# Reading a nanobody interface against a four helix bundle protein

The target is a four helix bundle protein from Bacteroidales; the sequence shown may be one domain of it.

Target sequence: MASRRLLKKSIKNISSELFNDCVLLHCTHPEKTSRSEELMQEILLLNVEYVKRINHTGKGSERQFYRKLRKEFVEKAIALSKTISEA

The binder is a nanobody of 122 residues, starting from this sequence: QVQLQESGGGLVQPGGSLRLSCAASGFTVSDYSMSWVRQAPGEGREWVSRISRFAGSTYYADSVKGRFTIARDNVKNTLYLLMDSLKSDDTAVYYCARIDVNILRLSYSHYWGQGTQVTVSS

Folding the sequences together gives this model.
Amino acid sequence: MASRRLLKKSIKNISSELFNDCVLLHCTHPEKTSRSEELMQEILLLNVEYVKRINHTGKGSERQFYRKLRKEFVEKAIALSKTISEA
Amino acid sequence: QVQLQESGGGLVQPGGSLRLSCAASGFTVSDYSMSWVRQAPGEGREWVSRISRFAGSTYYADSVKGRFTIARDNVKNTLYLLMDSLKSDDTAVYYCARIDVNILRLSYSHYWGQGTQVTVSS
Repeated sequence: MASRRLLKKSIKNISSELFNDCVLLHCTHPEKTSRSEELMQEILLLNVEYVKRINHTGKGSERQFYRKLRKEFVEKAIALSKTISEA
Repeated sequence: QVQLQESGGGLVQPGGSLRLSCAASGFTVSDYSMSWVRQAPGEGREWVSRISRFAGSTYYADSVKGRFTIARDNVKNTLYLLMDSLKSDDTAVYYCARIDVNILRLSYSHYWGQGTQVTVSS
């Protein structure tokens, strides 16, 4: 299942980048710690949700399904990245 | 043991340029997200720039965008901050940082160098 494994890795990598941005926000602006922790939780929940959907995918049309799921995740990651940069 | 050592700071006139270096030991810089953070006298720390471990994507604070460039040299295991068009507001101690994250545990740790002073004055 190289396609499934590669997709999970991509999701983890993107989520880690968002998490790094939250850590930087937290470390450089201690007054925003509460907000940073909220965003960290959102990133975790997004990661868990998409990994769960990948793990419960049935047989057939997996490549199209994974492509759609990757697109959806990336769109949500971009929105979250904007939220972090504006916090 | 993870060590980060910044260098390349100094006194420069407004409009000048400097290149800061961060020599890393105990790890490979391309395996981690690396950042520059600065602290002006009497102020809190300000994030300046980050380079991602994936694809080498670069990110900048609005205050330095277009003037500063973050880069890394994987052969020398060194992170750089190229600073152009320097202003007095850029006067600060500049720190190199490595941030390790674990999303599933909601945890992180970070490592800082000792910093290098940049002073921009006429």

The site is largely helical. On the target, F19, V23, L24, M40 and L44 offer hydrophobic surface, while E17 and D21 form an acidic patch. The binder's CDR3 loop covers most of the hydrophobic surface, CDR2 faces the acids, and the framework rests against target L24 and T28. Numbering is sequential along each chain, not an antibody scheme.

Every structure and outcome here comes from computation, not experiment. Each variant is compared with the incumbent, the best design so far.

## Y108P

When Y108P is introduced into the starting design, predicted binding declines. In CDR3, binder Y108 lies against target V23 and M40 and hydrogen-bonds to H26. With proline, the model finds no reliable binding arrangement. Proline lacks both the aromatic ring and the hydroxyl, and may also distort the loop.

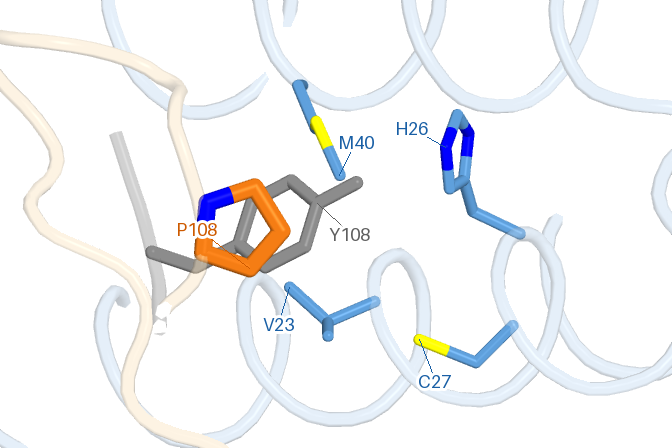
Y108P laid onto the earlier pose, with the old side chain gray, the new one orange, and target V23, H26, C27 and M40 blue. These views use one predicted model apiece and draw its polar contacts as dashes; only those that persist from model to model count as bonds in the text.

## I103T

Introducing I103T is predicted to lower binding. Binder I103, in CDR3, nestles among target S15, S16, F19 and L44, whereas the threonine variant cannot be placed with confidence. A smaller, polar side chain is probably a poor partner for phenylalanine and leucine.

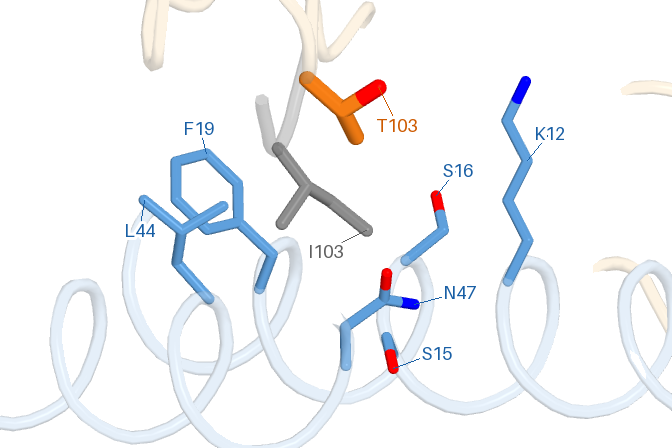
I103T among target K12, S15, S16, F19, L44 and N47.

## N102L

Our model suggests that N102L hinders recognition of the target. This CDR3 asparagine only grazes target F19, yet with leucine the binder's placement becomes uncertain. The contacts do not explain the loss.

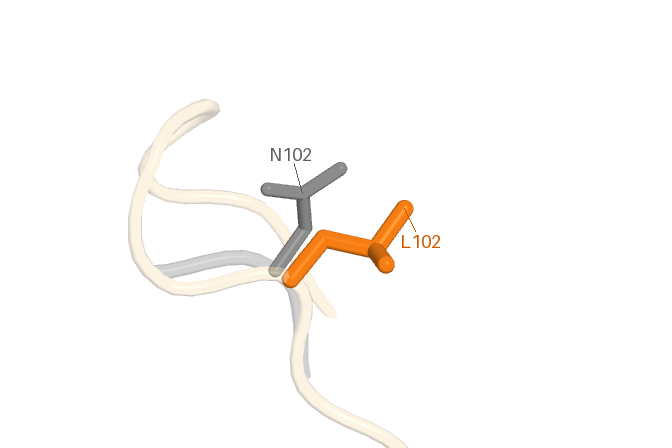
N102L, with no target residue close enough to draw.

## R50F

The complex bearing R50F is likely about as tight as the incumbent's. In CDR2, binder R50 forms salt bridges with target E17 and D21 and leans on L24. Phenylalanine keeps only the contact with target L24, which binder Y59 now also meets. Hydrophobic packing may offset the lost charge pairs. The starting design stays.

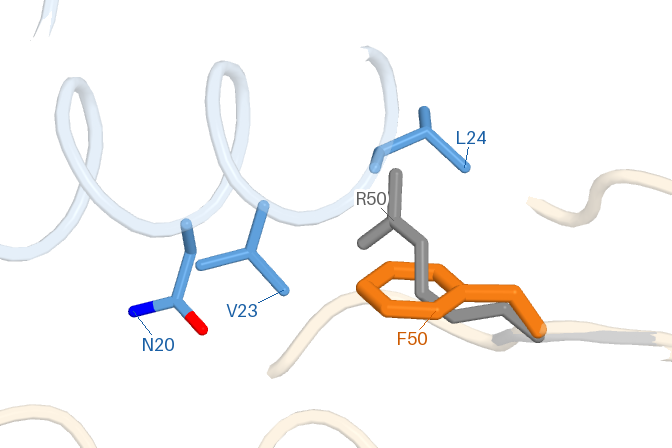
R50F near target N20, V23 and L24, with the old binder laid onto the new pose.

## S52Y

S52Y is expected to improve binding. The CDR2 serine hardly reaches target E17; tyrosine lies against it and hydrogen-bonds to target D21. Its longer reach and hydroxyl plausibly suit the acidic patch.

Neighbors adjust too. Binder S33 gains a hydrogen bond to target E17, and binder W47 meets target D21. Binder R50 trades its salt bridge with target E17 for a hydrogen bond to N20, while binder I103 leaves target S16. This variant becomes the incumbent.

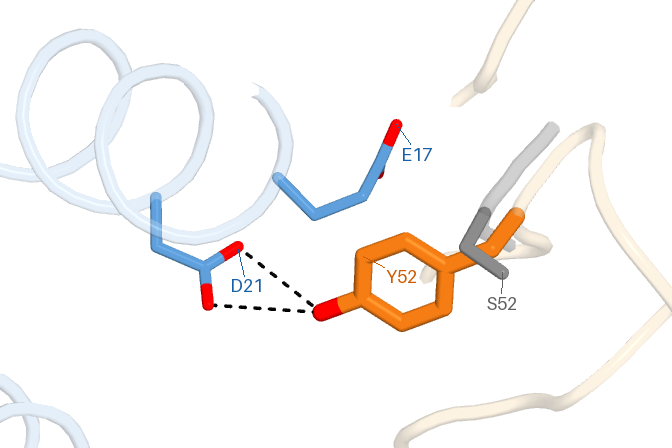
S52Y beside target E17 and D21.

## Y108Q

There is reason to expect that Y108Q makes binding much weaker. In the incumbent, binder Y108 rests on target V23 and H26 and hydrogen-bonds to the latter. Glutamine yields no dependable model of the complex, suggesting that hydrogen-bonding ability alone cannot replace tyrosine.

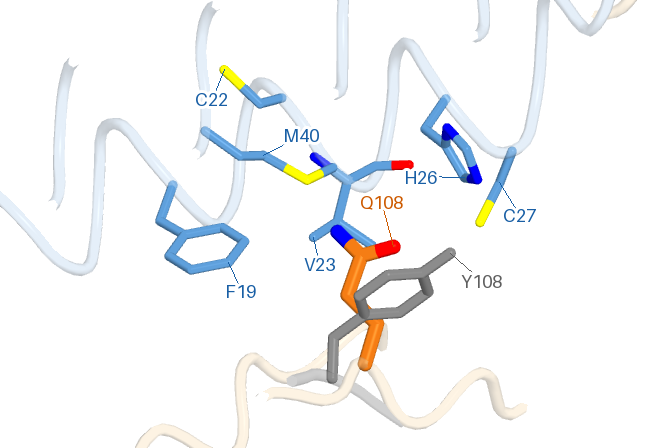
Y108Q laid onto the earlier pose, near target V23, H26 and M40.

## Y108M

When Y108M enters the incumbent, computed binding falls sharply. The tyrosine's contacts with target V23 and H26 give way to an uncertain arrangement. Methionine is hydrophobic but flexible and has no hydroxyl, so nonpolar bulk alone also appears insufficient.

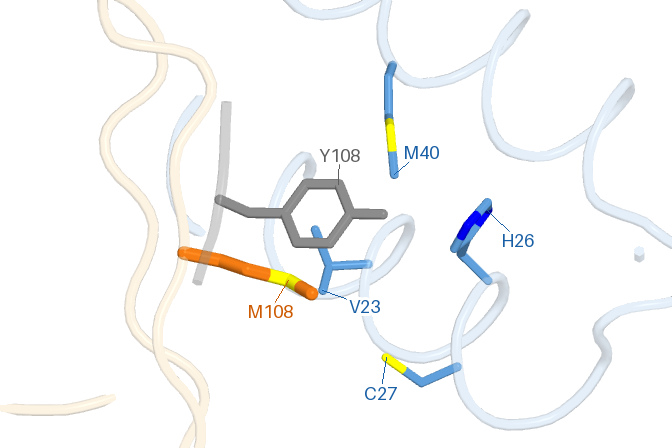
Y108M with target V23, H26, C27 and M40.

## R50D

Introducing R50D is predicted to lower binding greatly. Binder R50 pairs with target D21, hydrogen-bonds to N20 and touches L24; with aspartate, no convincing complex emerges. Since neutral phenylalanine is tolerated in the starting design, losing the positive charge is probably not the whole cause. A short acid likely gives up packing and repels the acidic patch.

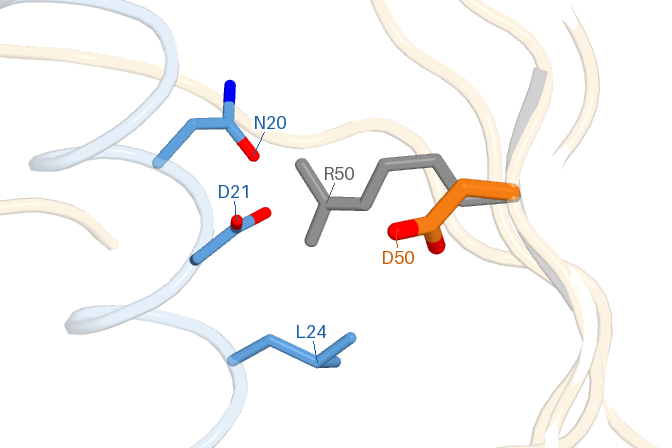
R50D laid onto the earlier pose, facing target N20, D21 and L24.

## Y108K

Our model suggests that Y108K severely hinders recognition. Where tyrosine fits against target V23 and H26, lysine leaves the binder without a well-defined position. A flexible, charged side chain presumably suits this partly hydrophobic surface poorly.

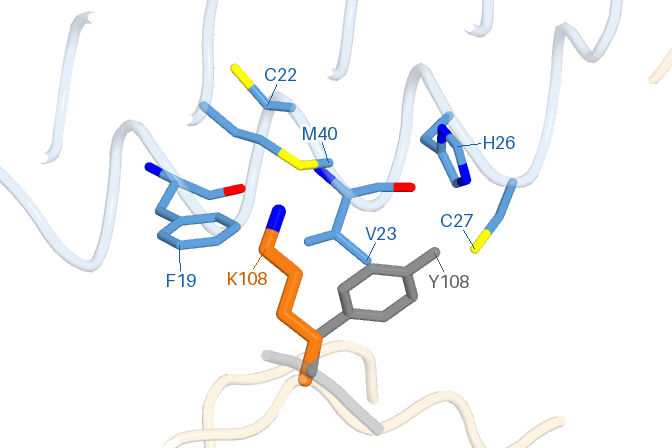
Y108K laid onto the earlier pose, near target V23, H26 and M40.

## S33D

The complex bearing S33D is likely looser than the incumbent's. In CDR1, binder S33 hydrogen-bonds to target E17. Aspartate instead contacts and hydrogen-bonds to target N20, but puts its negative charge near E17. CDR3 contacts also rearrange. Repulsion probably outweighs the new interactions.

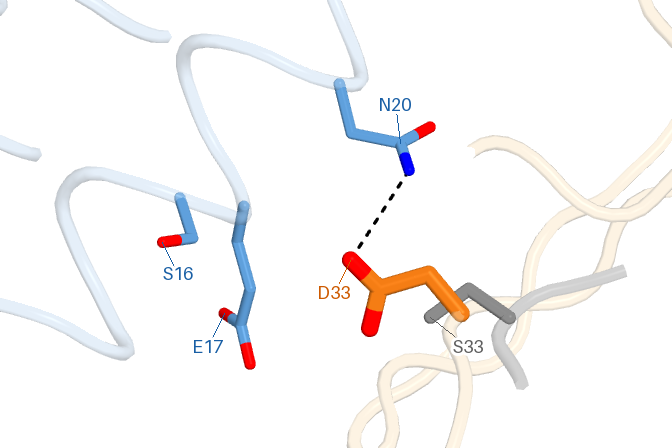
S33D beside target S16, E17 and N20.

## I99Q

I99Q is expected to weaken binding substantially. In CDR3, binder I99 sits against target N20, V23 and L24, its backbone hydrogen-bonding to N20. Glutamine still bonds to N20 and touches V23, but loses L24. The whole binder shifts: its V37 and R45 leave target T28, and its S33 loses the bond to target E17. Hydrophobic packing here may hold the wider interface in register.

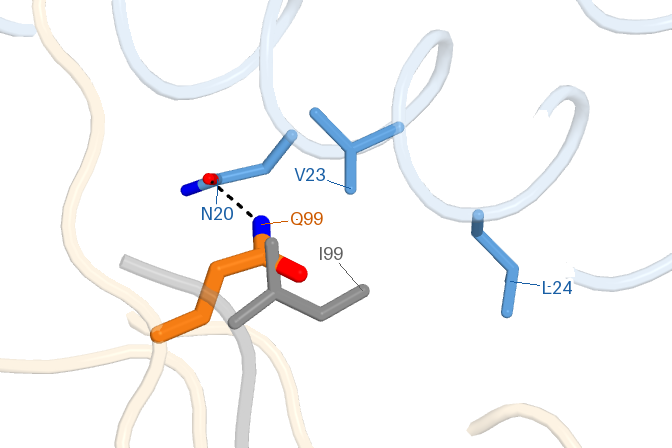
I99Q against target N20, V23 and L24.

## S107I

There is reason to expect that S107I makes binding weaker. The CDR3 serine just brushes target F19, and isoleucine finds no consistent partner. Binder Y59 reaches target S85, while binder I103 loses target I43. The added bulk may disturb the loop without supplying packing of its own.

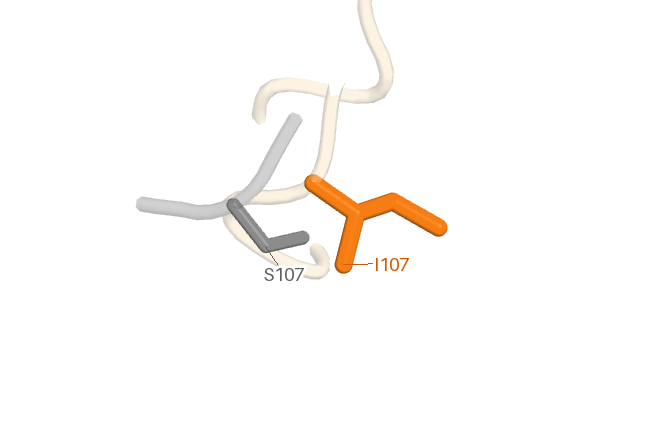
S107I, with no target residue near enough to show.

## Y108S

When Y108S is introduced into the incumbent, modelled binding declines steeply. No trustworthy arrangement replaces the one in which tyrosine meets target V23 and H26. Serine keeps a hydroxyl, but is probably too short to deliver it or fill the ring's space.

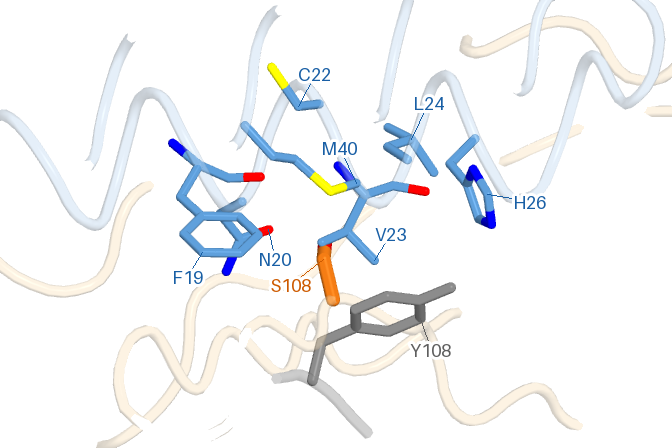
Y108S laid onto the earlier pose, near target F19, V23, H26 and M40.

## I103Y

Introducing I103Y is predicted to lower binding. The incumbent's isoleucine contacts target S15, F19, I43 and L44. Tyrosine keeps S15 and F19 but exchanges I43 and L44 for target K12, S16 and N47, hydrogen-bonding to N47. Together with I103T, this suggests that hydrophobic fit matters more here than added polar partners.

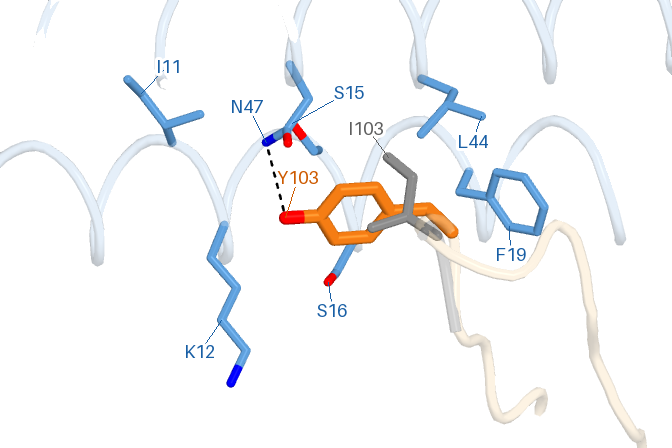
I103Y among target K12, S15, S16, F19, L44 and N47.

## L104V

Our model suggests that L104V enhances recognition. This CDR3 position is peripheral: leucine skims target L44 and N47, and valine skims target K12. Farther away, binder R45 gains a backbone hydrogen bond with target H29, and binder W47 meets target L25 and hydrogen-bonds to T28. Binder S33 and I103 lose target E17 and I43, respectively.

The benefit seems indirect, perhaps through better seating of the framework. The incumbent now carries S52Y+L104V.

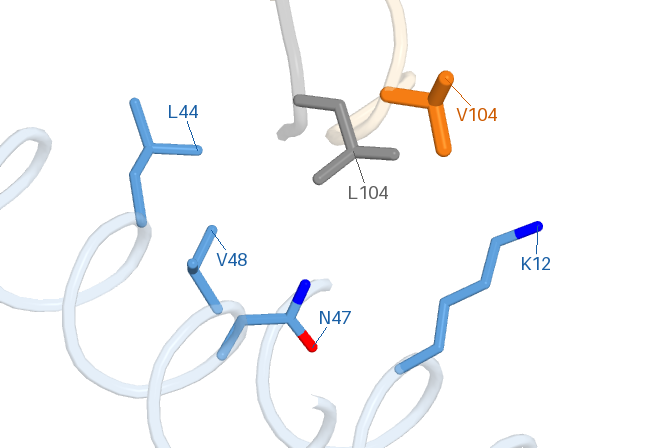
L104V near target K12, L44, N47 and V48.

## H110A

The complex bearing H110A is likely far looser than the incumbent's. Binder H110, in CDR3, presses against target C27, which alanine scarcely reaches. Binder W47 also loses its packing with target L25 and its bond to T28. Binder F54 loses a backbone bond with target E17, although binder S33 regains its bond there. The histidine may brace the interface beyond its own contact.

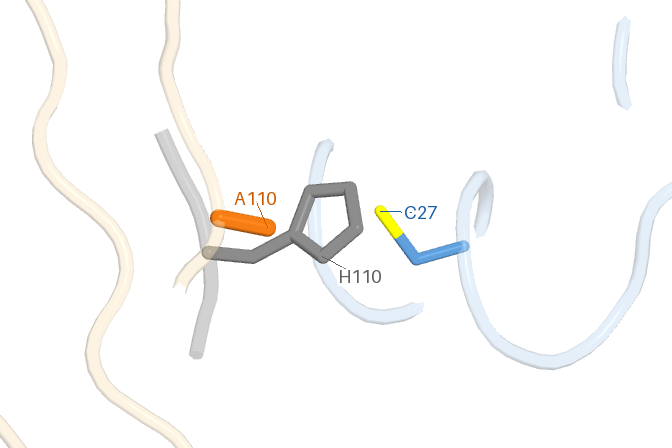
H110A beside target C27.

## V101T

V101T is expected to weaken binding. In CDR3, valine contacts target S16, F19 and N20; threonine exchanges S16 for V23. Binder R45 also loses its hydrogen bond to the backbone of target C27. The side chains are similar in shape, so the likely cost is a hydroxyl against hydrophobic surface.

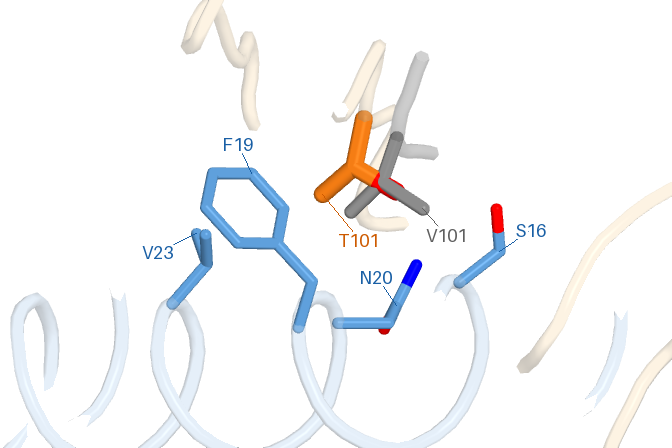
V101T with target S16, F19, N20 and V23.

## L106G

There is reason to expect that L106G makes binding stronger. The CDR3 leucine rests on target L44, whereas glycine only grazes target F19 and L44. Meanwhile, binder I103 reaches target N47 and binder Y108 regains target M40. Less bulk or a freer backbone may let these neighbors settle. The mutation is carried forward.

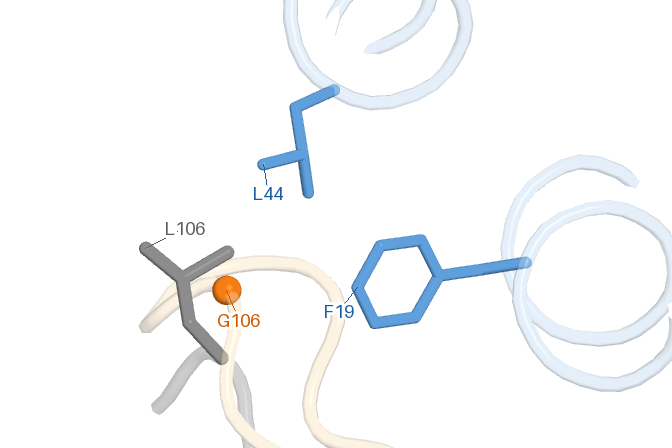
L106G near target F19 and L44.

## Y52N

When Y52N is introduced into the incumbent, predicted binding drops sharply. Asparagine still touches target E17 but loses the tyrosine's packing and hydrogen bond with target D21. Binder W47 loses target D21, L25 and its bond to T28, while binder S33 gains a bond to target N20. Like serine, asparagine seems too short to span the acidic patch.

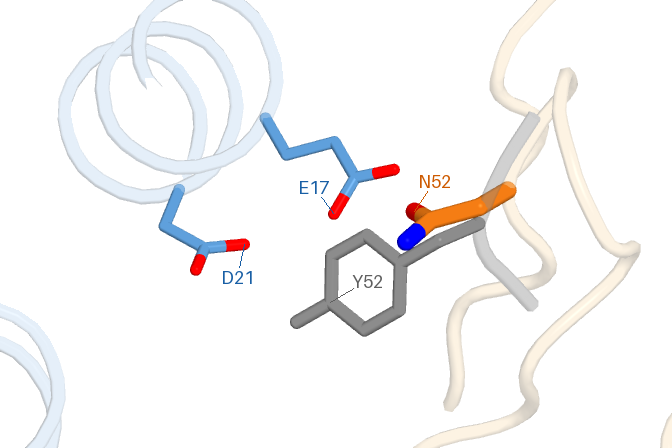
Y52N beside target E17 and D21.

## S52Y+L104V+L106G

The best design overall carries S52Y+L104V+L106G. It is predicted to bind far better than the start, and its interface is modelled with confidence.

Final sequence: QVQLQESGGGLVQPGGSLRLSCAASGFTVSDYSMSWVRQAPGEGREWVSRIYRFAGSTYYADSVKGRFTIARDNVKNTLYLLMDSLKSDDTAVYYCARIDVNIVRGSYSHYWGQGTQVTVSS

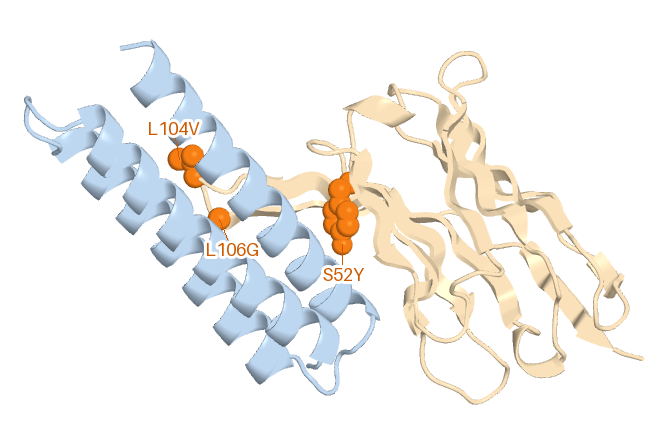
The final complex, with the target pale blue, the binder pale orange, and side chains that differ from the start as orange spheres.

## What this target wants from a binder

Along the target's hydrophobic surface, the predictions favor branched nonpolar side chains at binder I99, V101 and I103 over the more polar replacements tried. They favor binder Y108, whose ring and hydroxyl meet target V23, M40 and H26, although other aromatics are untested there. They also favor keeping binder H110 against target C27.

At the acidic patch, they favor tyrosine at binder position 52 and a large side chain at 50, where arginine and phenylalanine fare similarly in the starting design. Aspartate at binder 33 or 50 is best avoided. Binder F54 and framework residues V37, R45, W47 and W112 complete the modelled interface, but no variant tests them.

At the edge of the CDR3 contact, the predictions favor the smaller V104 and G106, and disfavor added hydrophobic bulk at binder 102 and 107. These positions appear to matter mainly through how they let the rest of the binder sit.